An arginine reached out from a strand of the target, offering both a positive charge and a long carbon stem to pack against. Around it lay small hydrophobic side chains and loops rich in proline and glycine. This was our site on the Ribonuclease P protein component from Anaeromyxobacter.

The target had this sequence: MRLPKAARLRRRREFLQVQQHGRRLYSGDVLVLALVSGSPRPRIGITVSSKVGNAVERNRVKRWVREAWREIRPEFPPVDLVVIARPAALRMGLDGARRALAAAGRALGAAPGGGA

The starting design was a 91-residue minibinder: MSKSLTEEEIEFIHKTGGKNGHEILLAMVFRAHYLKRKYKLDLSAEDMVEIAMEALEEFKKERPKSSKEAMRIIKAIVRKKAKEFLRRKSQ

A model of the two together, with the target as the first chain:
């Protein structure tokens, strides 16, 4: 089952706001940016550069991240997330995406200066 | 409140919490969410953000010396503000 539209970042302005003001952290093979949102539910945007892979490979990475997000998002408060896949993400698999998002959640919930 | 945070509110958060304002607010909203789930509290997404914003204002008076101390204070303030919020909501 796919994420509903209300659970996705859809506007360029929303992406830019997270990129400009969000907390940045590396988690596994992805970069995660997070910003508190007043939206009723947590939302996610996923970016996979054309330099990472071809369209089929990029869509596979996006599907791994979306599936992992669907499983873990109940543990997330109302935040806007941008997940940026790095080249190594092509080989992370669904389990890699699960670990990356779980670690990101732990780090985002920690006080500043606490590691992941 | 049904609106997403504005750019002005984001700047206020940064000024209120200093360089780490957004990171502190994130920790606070995650803590509020944890409490909501653990105790099945009647809190909406907007309620949790409001609780975290109130907690951030109180936290600006703190000078924690480590991330461990900061987290202890965050947990305490968020719990207090959540209880206060629920009392107001249930009147």
């Amino acid at each position: 089952m796919r994420l509903p539209k209300a659970a996705r970042l859809r506007r360029r302005r929303e992406f830019l706001q997270v990129q400009q003001h969000g907390r940045r952290l590396y988690s596994g093979d992805v970069l995660v940016l997070a910003l508190v949102s007043g939206s009723p539910r947590p939302r996610i945007g996923i970016t996979v550069s054309s330099k990472v892979g071809n369209a089929v490979e990029r869509n596979r990475v996006k599907r791994w991240v979306r599936e992992a997000w669907r499983e873990i998002r109940p543990e997330f408060p109302p935040v806007d997330l941008v997940v940026i896949a790095r080249p190594a993400a092509l080989r992370m698999g669904l389990d890699g995406a699960r670990r990356a998002l779980a670690a990101a959640g732990r780090a985002l919930g920690a006080a500043p200066g606490g590691g992941a | 409140m049904s609106k997403s945070l504005t750019e002005e509110e984001i700047e206020f958060i940064h000024k209120t919490g200093g360089k780490n304002g957004h990171e502190i607010l994130l920790a606070m909203v995650f803590r509020a969410h944890y409490l909501k789930r653990k105790y099945k509290l009647d809190l909406s997404a907007e309620d949790m953000v409001e609780i975290a914003m109130e907690a951030l204002e109180e936290f600006k008076k703190e000078r924690p010396k480590s991330s461990k101390e900061a987290m202890r204070i965050i947990k305490a303030i968020v719990r207090k503000k959540a209880k206060e919020f629920l009392r107001r909501k249930s009147q």

Nothing here was measured experimentally; both the structures and the binding effects were computational predictions.

The binder's second helix made most of the contacts, running from target Arg23 across to the loop around target Pro77, with the other three helices touching the edges. A script chose the edits, and each variant was built on and compared with the best design so far, which I'll call the template.

Let's begin with I10Q, in the binder's first helix. The predicted interface after this edit was less stable. Binder Ile10 had rested against target Gln17 and His21. Glutamine exchanged that packing for a hydrogen bond to Gln17, and binder Glu23 lost its salt bridge to target Arg23. Perhaps one polar contact, competing with water, could not repay those losses.

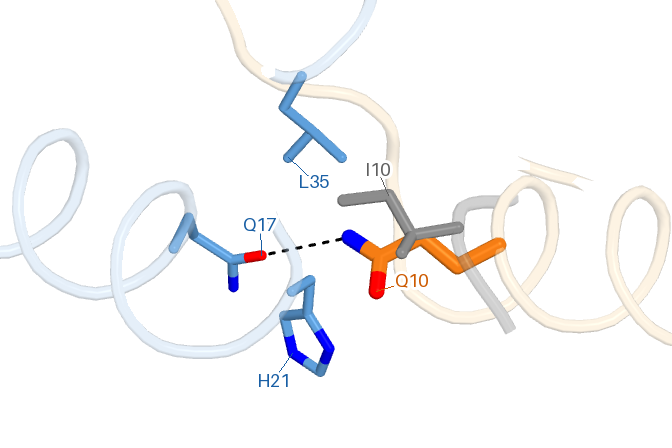
I10Q is shown beside target Gln17, His21 and Leu35, with the old side chain gray, the new one orange and the target's residues blue. Dashes in these pictures mark polar contacts in a single prediction; the text follows the consensus of the predictions, so the two can differ.

Against the template, the L26G variant lost heavily on predicted affinity. Binder Leu26, in the second helix, had lain across target Arg23, Ala34 and Val36. With glycine, the binder could not be placed reliably. Removing the side chain probably emptied a hydrophobic contact, and glycine's flexibility may also have loosened the helix.

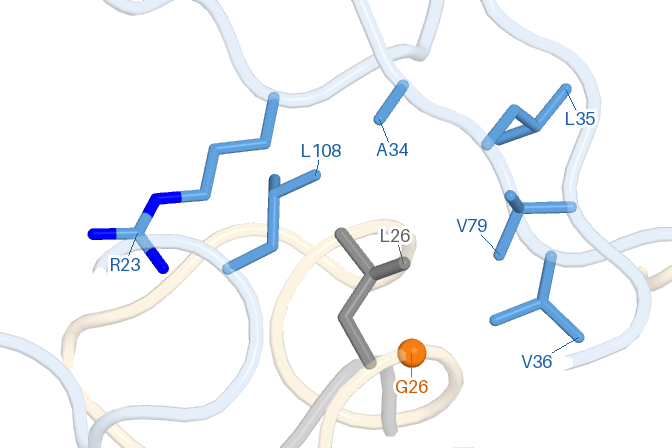
L26G, laid onto the earlier pose, appears among target Arg23, Ala34, Val36 and Leu108.

Next came E7Q, E23N, L25A and E46Y, together predicted to bind far more weakly than the template. Neutral Asn23 on the binder still touched target Arg23 but had no salt bridge, and binder Ala25 scarcely reached target Val36, where leucine had packed. Binder Tyr46 gained packing on target Gly38, while position 7 stayed marginal. The lost charge and shortened side chain were plausible causes, though neither was isolated.

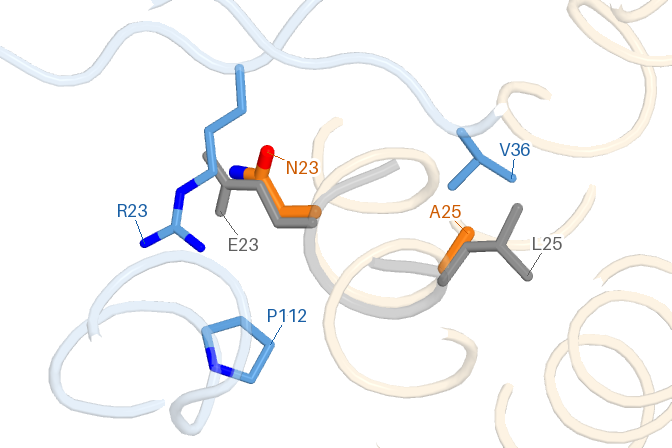
E23N and L25A are shown with target Arg23, Val36 and Pro112.

With H33L in place, modelled binding fell sharply. Binder His33, further along the second helix, had hydrogen-bonded to the backbone of target Pro74 and Phe76 while lying against Glu75, Phe76 and Pro77. The variant had no dependable pose. A leucine side chain cannot make hydrogen bonds, which suggested that this loop needed a polar partner as well as packing.

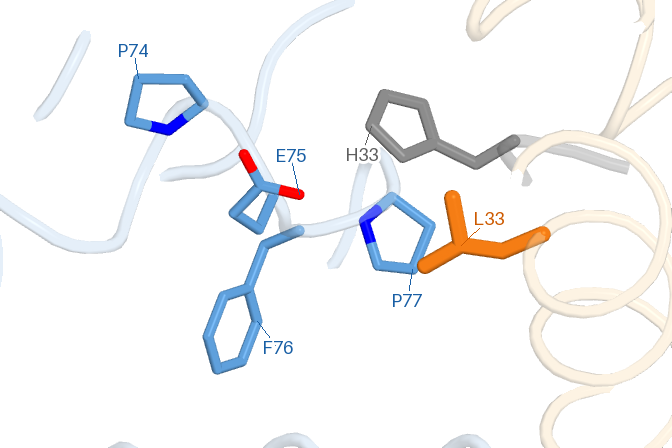
H33L faces the target stretch from Pro74 to Pro77.

After E7D, H22V, H33G and M71F, the interface was predicted to be much less stable. Binder positions 7 and 22 had only grazed the target, whereas Met71, in the fourth helix, had covered target Ala110 and Ala111. No convincing arrangement emerged for the variant. Losing binder His33 again was a natural suspect, but the other edits could have contributed.

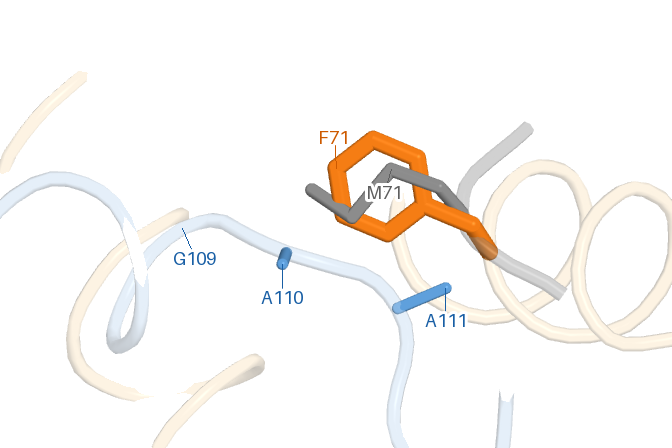
M71F is drawn beside target Gly109, Ala110 and Ala111.

The variant carrying E11D, L25F, A27Y and F30M lost to the template by a wide margin on computed affinity. Binder Phe30 had nestled among target Phe76, Pro77, Gly105, Leu108 and Gly109, where glycines could let a flat ring approach the backbone. These edits removed that ring and added others at binder positions 25 and 27. The pose was too uncertain to distinguish lost packing from crowding.

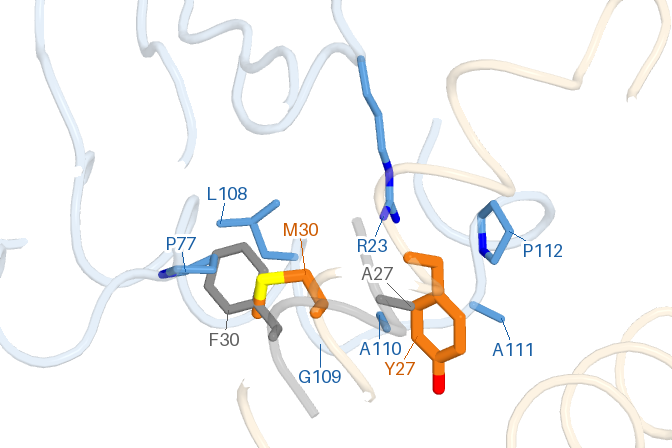
F30M and A27Y appear with target Arg23, Pro77 and Leu108 through Pro112.

Then came A27L alone, with far weaker predicted binding than the template. Binder Ala27 had just brushed target Leu108 through Ala111, and leucine also made only glancing contacts. Despite some gains nearby, binder Asn20 and Ile24 came off target Pro112, and binder Phe30 came off target Phe76. The larger side chain seemed to have displaced its neighbours.

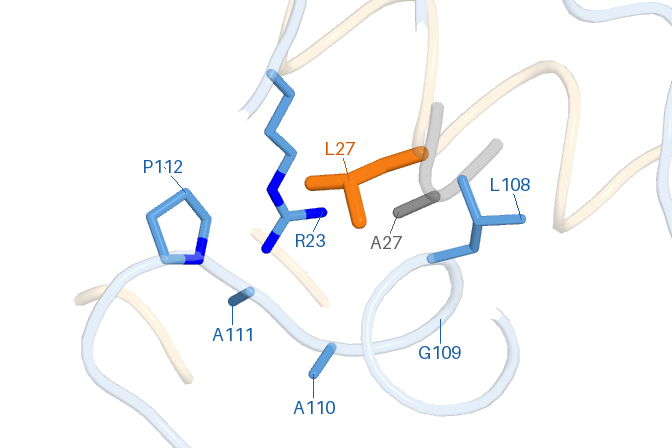
A27L is shown near target Arg23 and Leu108 through Pro112.

With E9I in the first helix, predicted binding rose. Binder Glu9 had made no lasting contact, but isoleucine packed against target Val36 and Ser37. Binder Ile10 also reached target Leu35, and binder Thr6 hydrogen-bonded to the backbone of target Gly38. The added hydrophobic cover apparently outweighed losses that included the salt bridge to target Arg23 and a hydrogen bond from binder His33. This became the template.

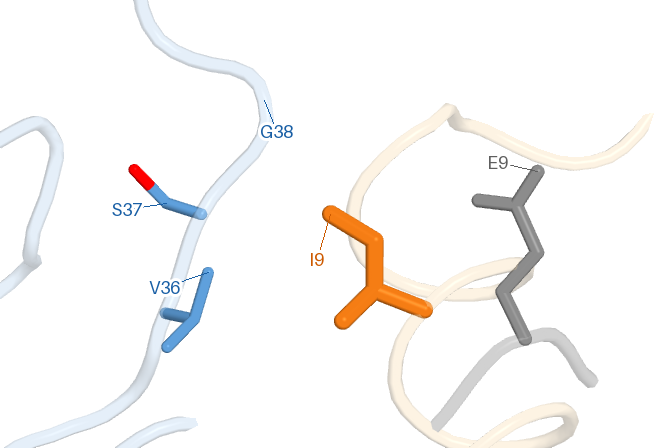
E9I is drawn with target Val36, Ser37 and Gly38.

The modelled interface after I9L, V29L, R37V and A45F was far less stable. Binder Val29 and Ala45 had fitted against target prolines, both touching Pro78, and binder Arg37 had hydrogen-bonded to the backbone of target Pro74. Extra bulk against rigid rings might have hurt, as might losing that bond, but there was no trustworthy pose to settle it.

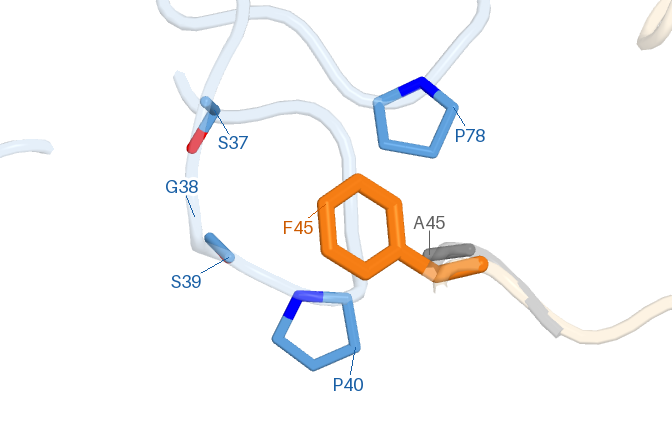
A45F is shown beside target Ser37 through Pro40, and Pro78.

Against the template, the variant with S4F, H22P, E23D and F59Y won on predicted affinity. Binder Asp23 restored the salt bridge to target Arg23. Binder Pro22 gave up histidine's hydrogen bond to the backbone of target His21, but sat near the start of the second helix, where proline is often tolerated. Binder Phe4 only skimmed target Gly38, and binder Tyr59 made no steady contact. No single edit could take the credit, and all four entered the template.

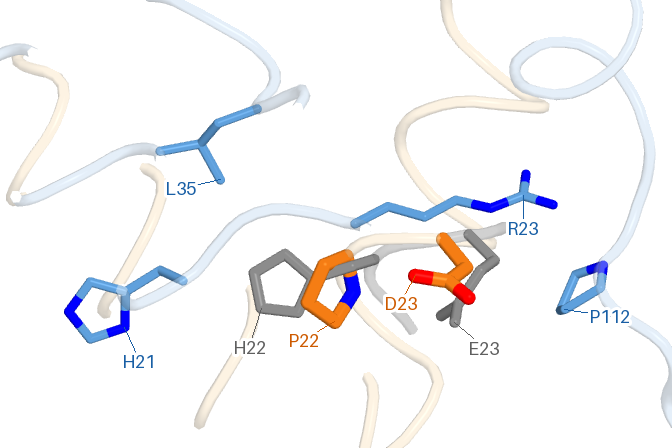
E23D and H22P appear with target His21, Arg23, Leu35 and Pro112.

M48Q, in the third helix, was predicted to be about equivalent to the template. Methionine had lightly touched target Pro78, and glutamine lightly touched Pro77 and Pro78. So peripheral a contact apparently accepted either chemistry. The template kept its methionine.

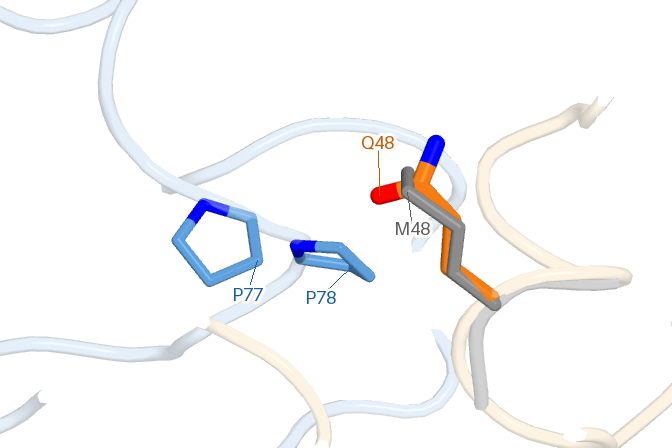
M48Q is shown next to target Pro77 and Pro78.

With E7Q, I9M, I13E and L25V in place, computed binding fell steeply. None of the new side chains held a steady contact. Binder Ile9 and Leu25 had both covered target Val36, and binder Val49 now lost it too. Uncovering this hydrophobic patch was a likely cost of the combination.

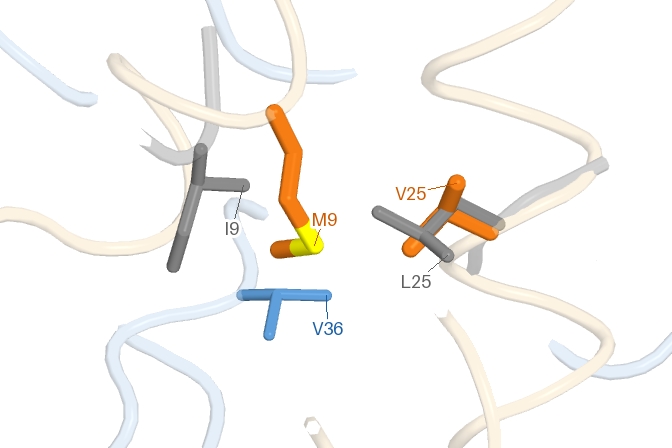
I9M and L25V are shown with target Val36, the old binder laid onto the new pose.

After I10L, I13P, D23N and L26Q, the interface was expected to be much less stable. The binder's placement became uncertain. It had lost the charge that paired with target Arg23, and a polar amide had replaced the leucine that lay on target Ala34 and Val36. Proline might also have disturbed the first helix.

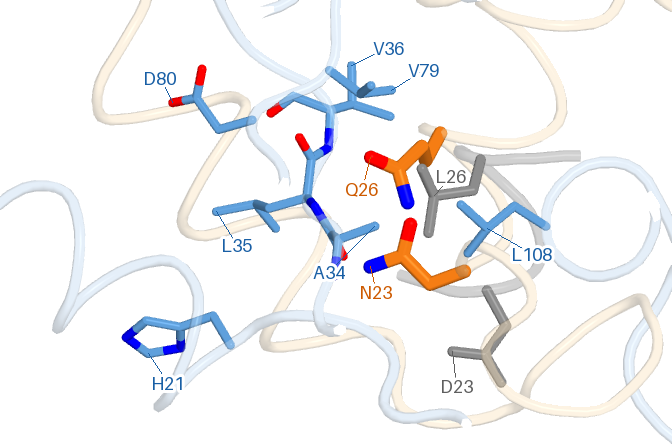
L26Q and D23N, laid onto the earlier pose, appear with target His21, Ala34, Val36 and Leu108.

The F4D, I10T, R37K and V49Y variant lost badly to the template on predicted affinity. Yet binder Lys37 formed a salt bridge with target Glu75, and binder Tyr49 hydrogen-bonded to the backbone of target Ser39 and Pro78. Meanwhile, binder Thr10 lost isoleucine's packing on target Gln17, His21 and Leu35. That loss may have outweighed the polar gains, although the contacts did not clearly explain so large a drop.

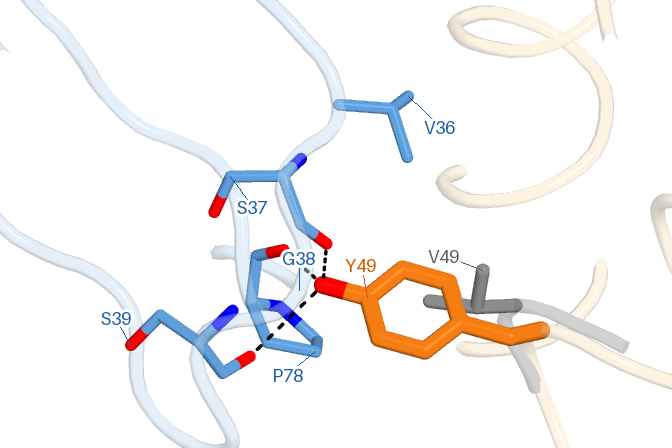
V49Y is drawn among target Val36, Gly38, Ser39 and Pro78.

L25M, L26V, A27P and M48Q together gave stronger predicted binding than the template. Binder Met25 stayed on target Val36, while binder Val26 kept target Arg23 and traded Ala34 and Val36 for Leu108. Binder Pro27 settled against target Ala110, and binder Gln48 against target Pro78. Binder His33 also regained its hydrogen bond to the backbone of target Phe76. Compact side chains may have seated the second helix better, but the gain belonged to the group, and all four edits were carried forward.

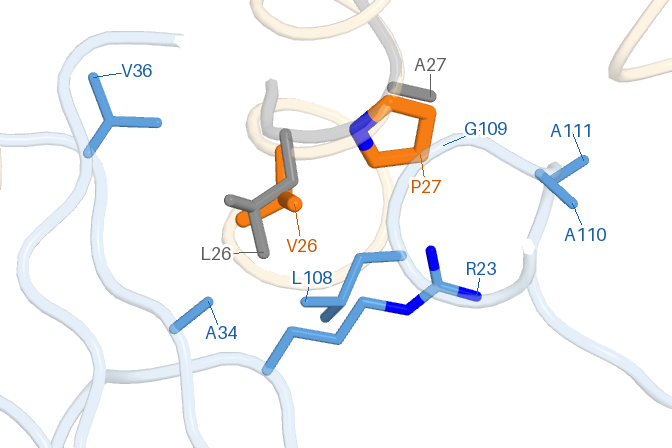
L26V and A27P are shown with target Arg23, Ala34, Val36, Leu108 and Ala110.

With E7H, I9T, P22L and A45S in place, modelled binding fell a long way. Binder Glu7 had by now acquired a salt bridge to target Arg13 and a hydrogen bond to target Gln17, and histidine kept neither. Binder Thr9 lost the packing on target Val36 and Ser37. A new hydrogen bond from binder Ser45 to the backbone of target Pro40 seemed insufficient to offset the first helix's loosened grip.

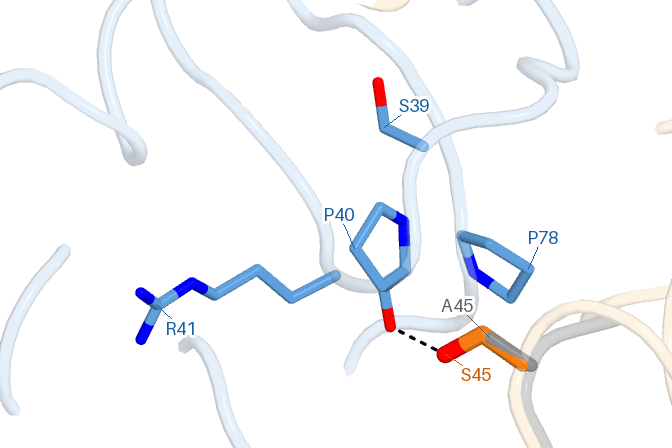
A45S appears beside target Ser39, Pro40, Arg41 and Pro78.

The best design overall therefore carried S4F, E9I, H22P, E23D, L25M, L26V, A27P, M48Q and F59Y. It was predicted to bind far better than the start, with a confidently modelled interface.

Its sequence was: MSKFLTEEIIEFIHKTGGKNGPDIMVPMVFRAHYLKRKYKLDLSAEDQVEIAMEALEEYKKERPKSSKEAMRIIKAIVRKKAKEFLRRKSQ

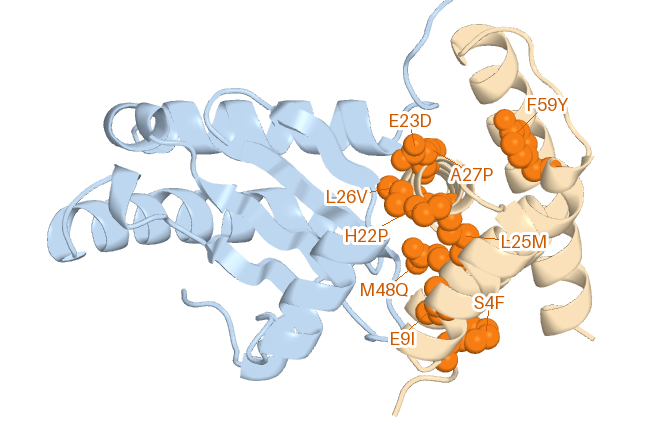
The whole final complex shows the target in pale blue and the binder in pale orange, with side chains changed from the start as orange spheres.

So what did this target want? The predictions favored hydrophobic cover over target Leu35 and Val36, supplied by binder Ile9 and Ile10, leucine or methionine at 25, and valines at 29 and 49. Along the binder's second helix, they favored an aliphatic side chain at 26, compact alanine or proline at 27, and histidine at 33 to hydrogen-bond to the target's backbone. With less certainty, since the evidence came from grouped edits, they favored keeping binder Phe30 and Arg37, a small residue at 45, and acids at 7 and 23 near the target's arginines.

They disfavored stripping the side chain from binder position 26, putting bulk at 27, replacing His33 with a nonpolar residue, and making 9 or 10 polar. Above all, the predictions favored preserving the packing along the target's strand, since new hydrogen bonds repeatedly failed to rescue variants whose first helix had lost its hydrophobic contacts.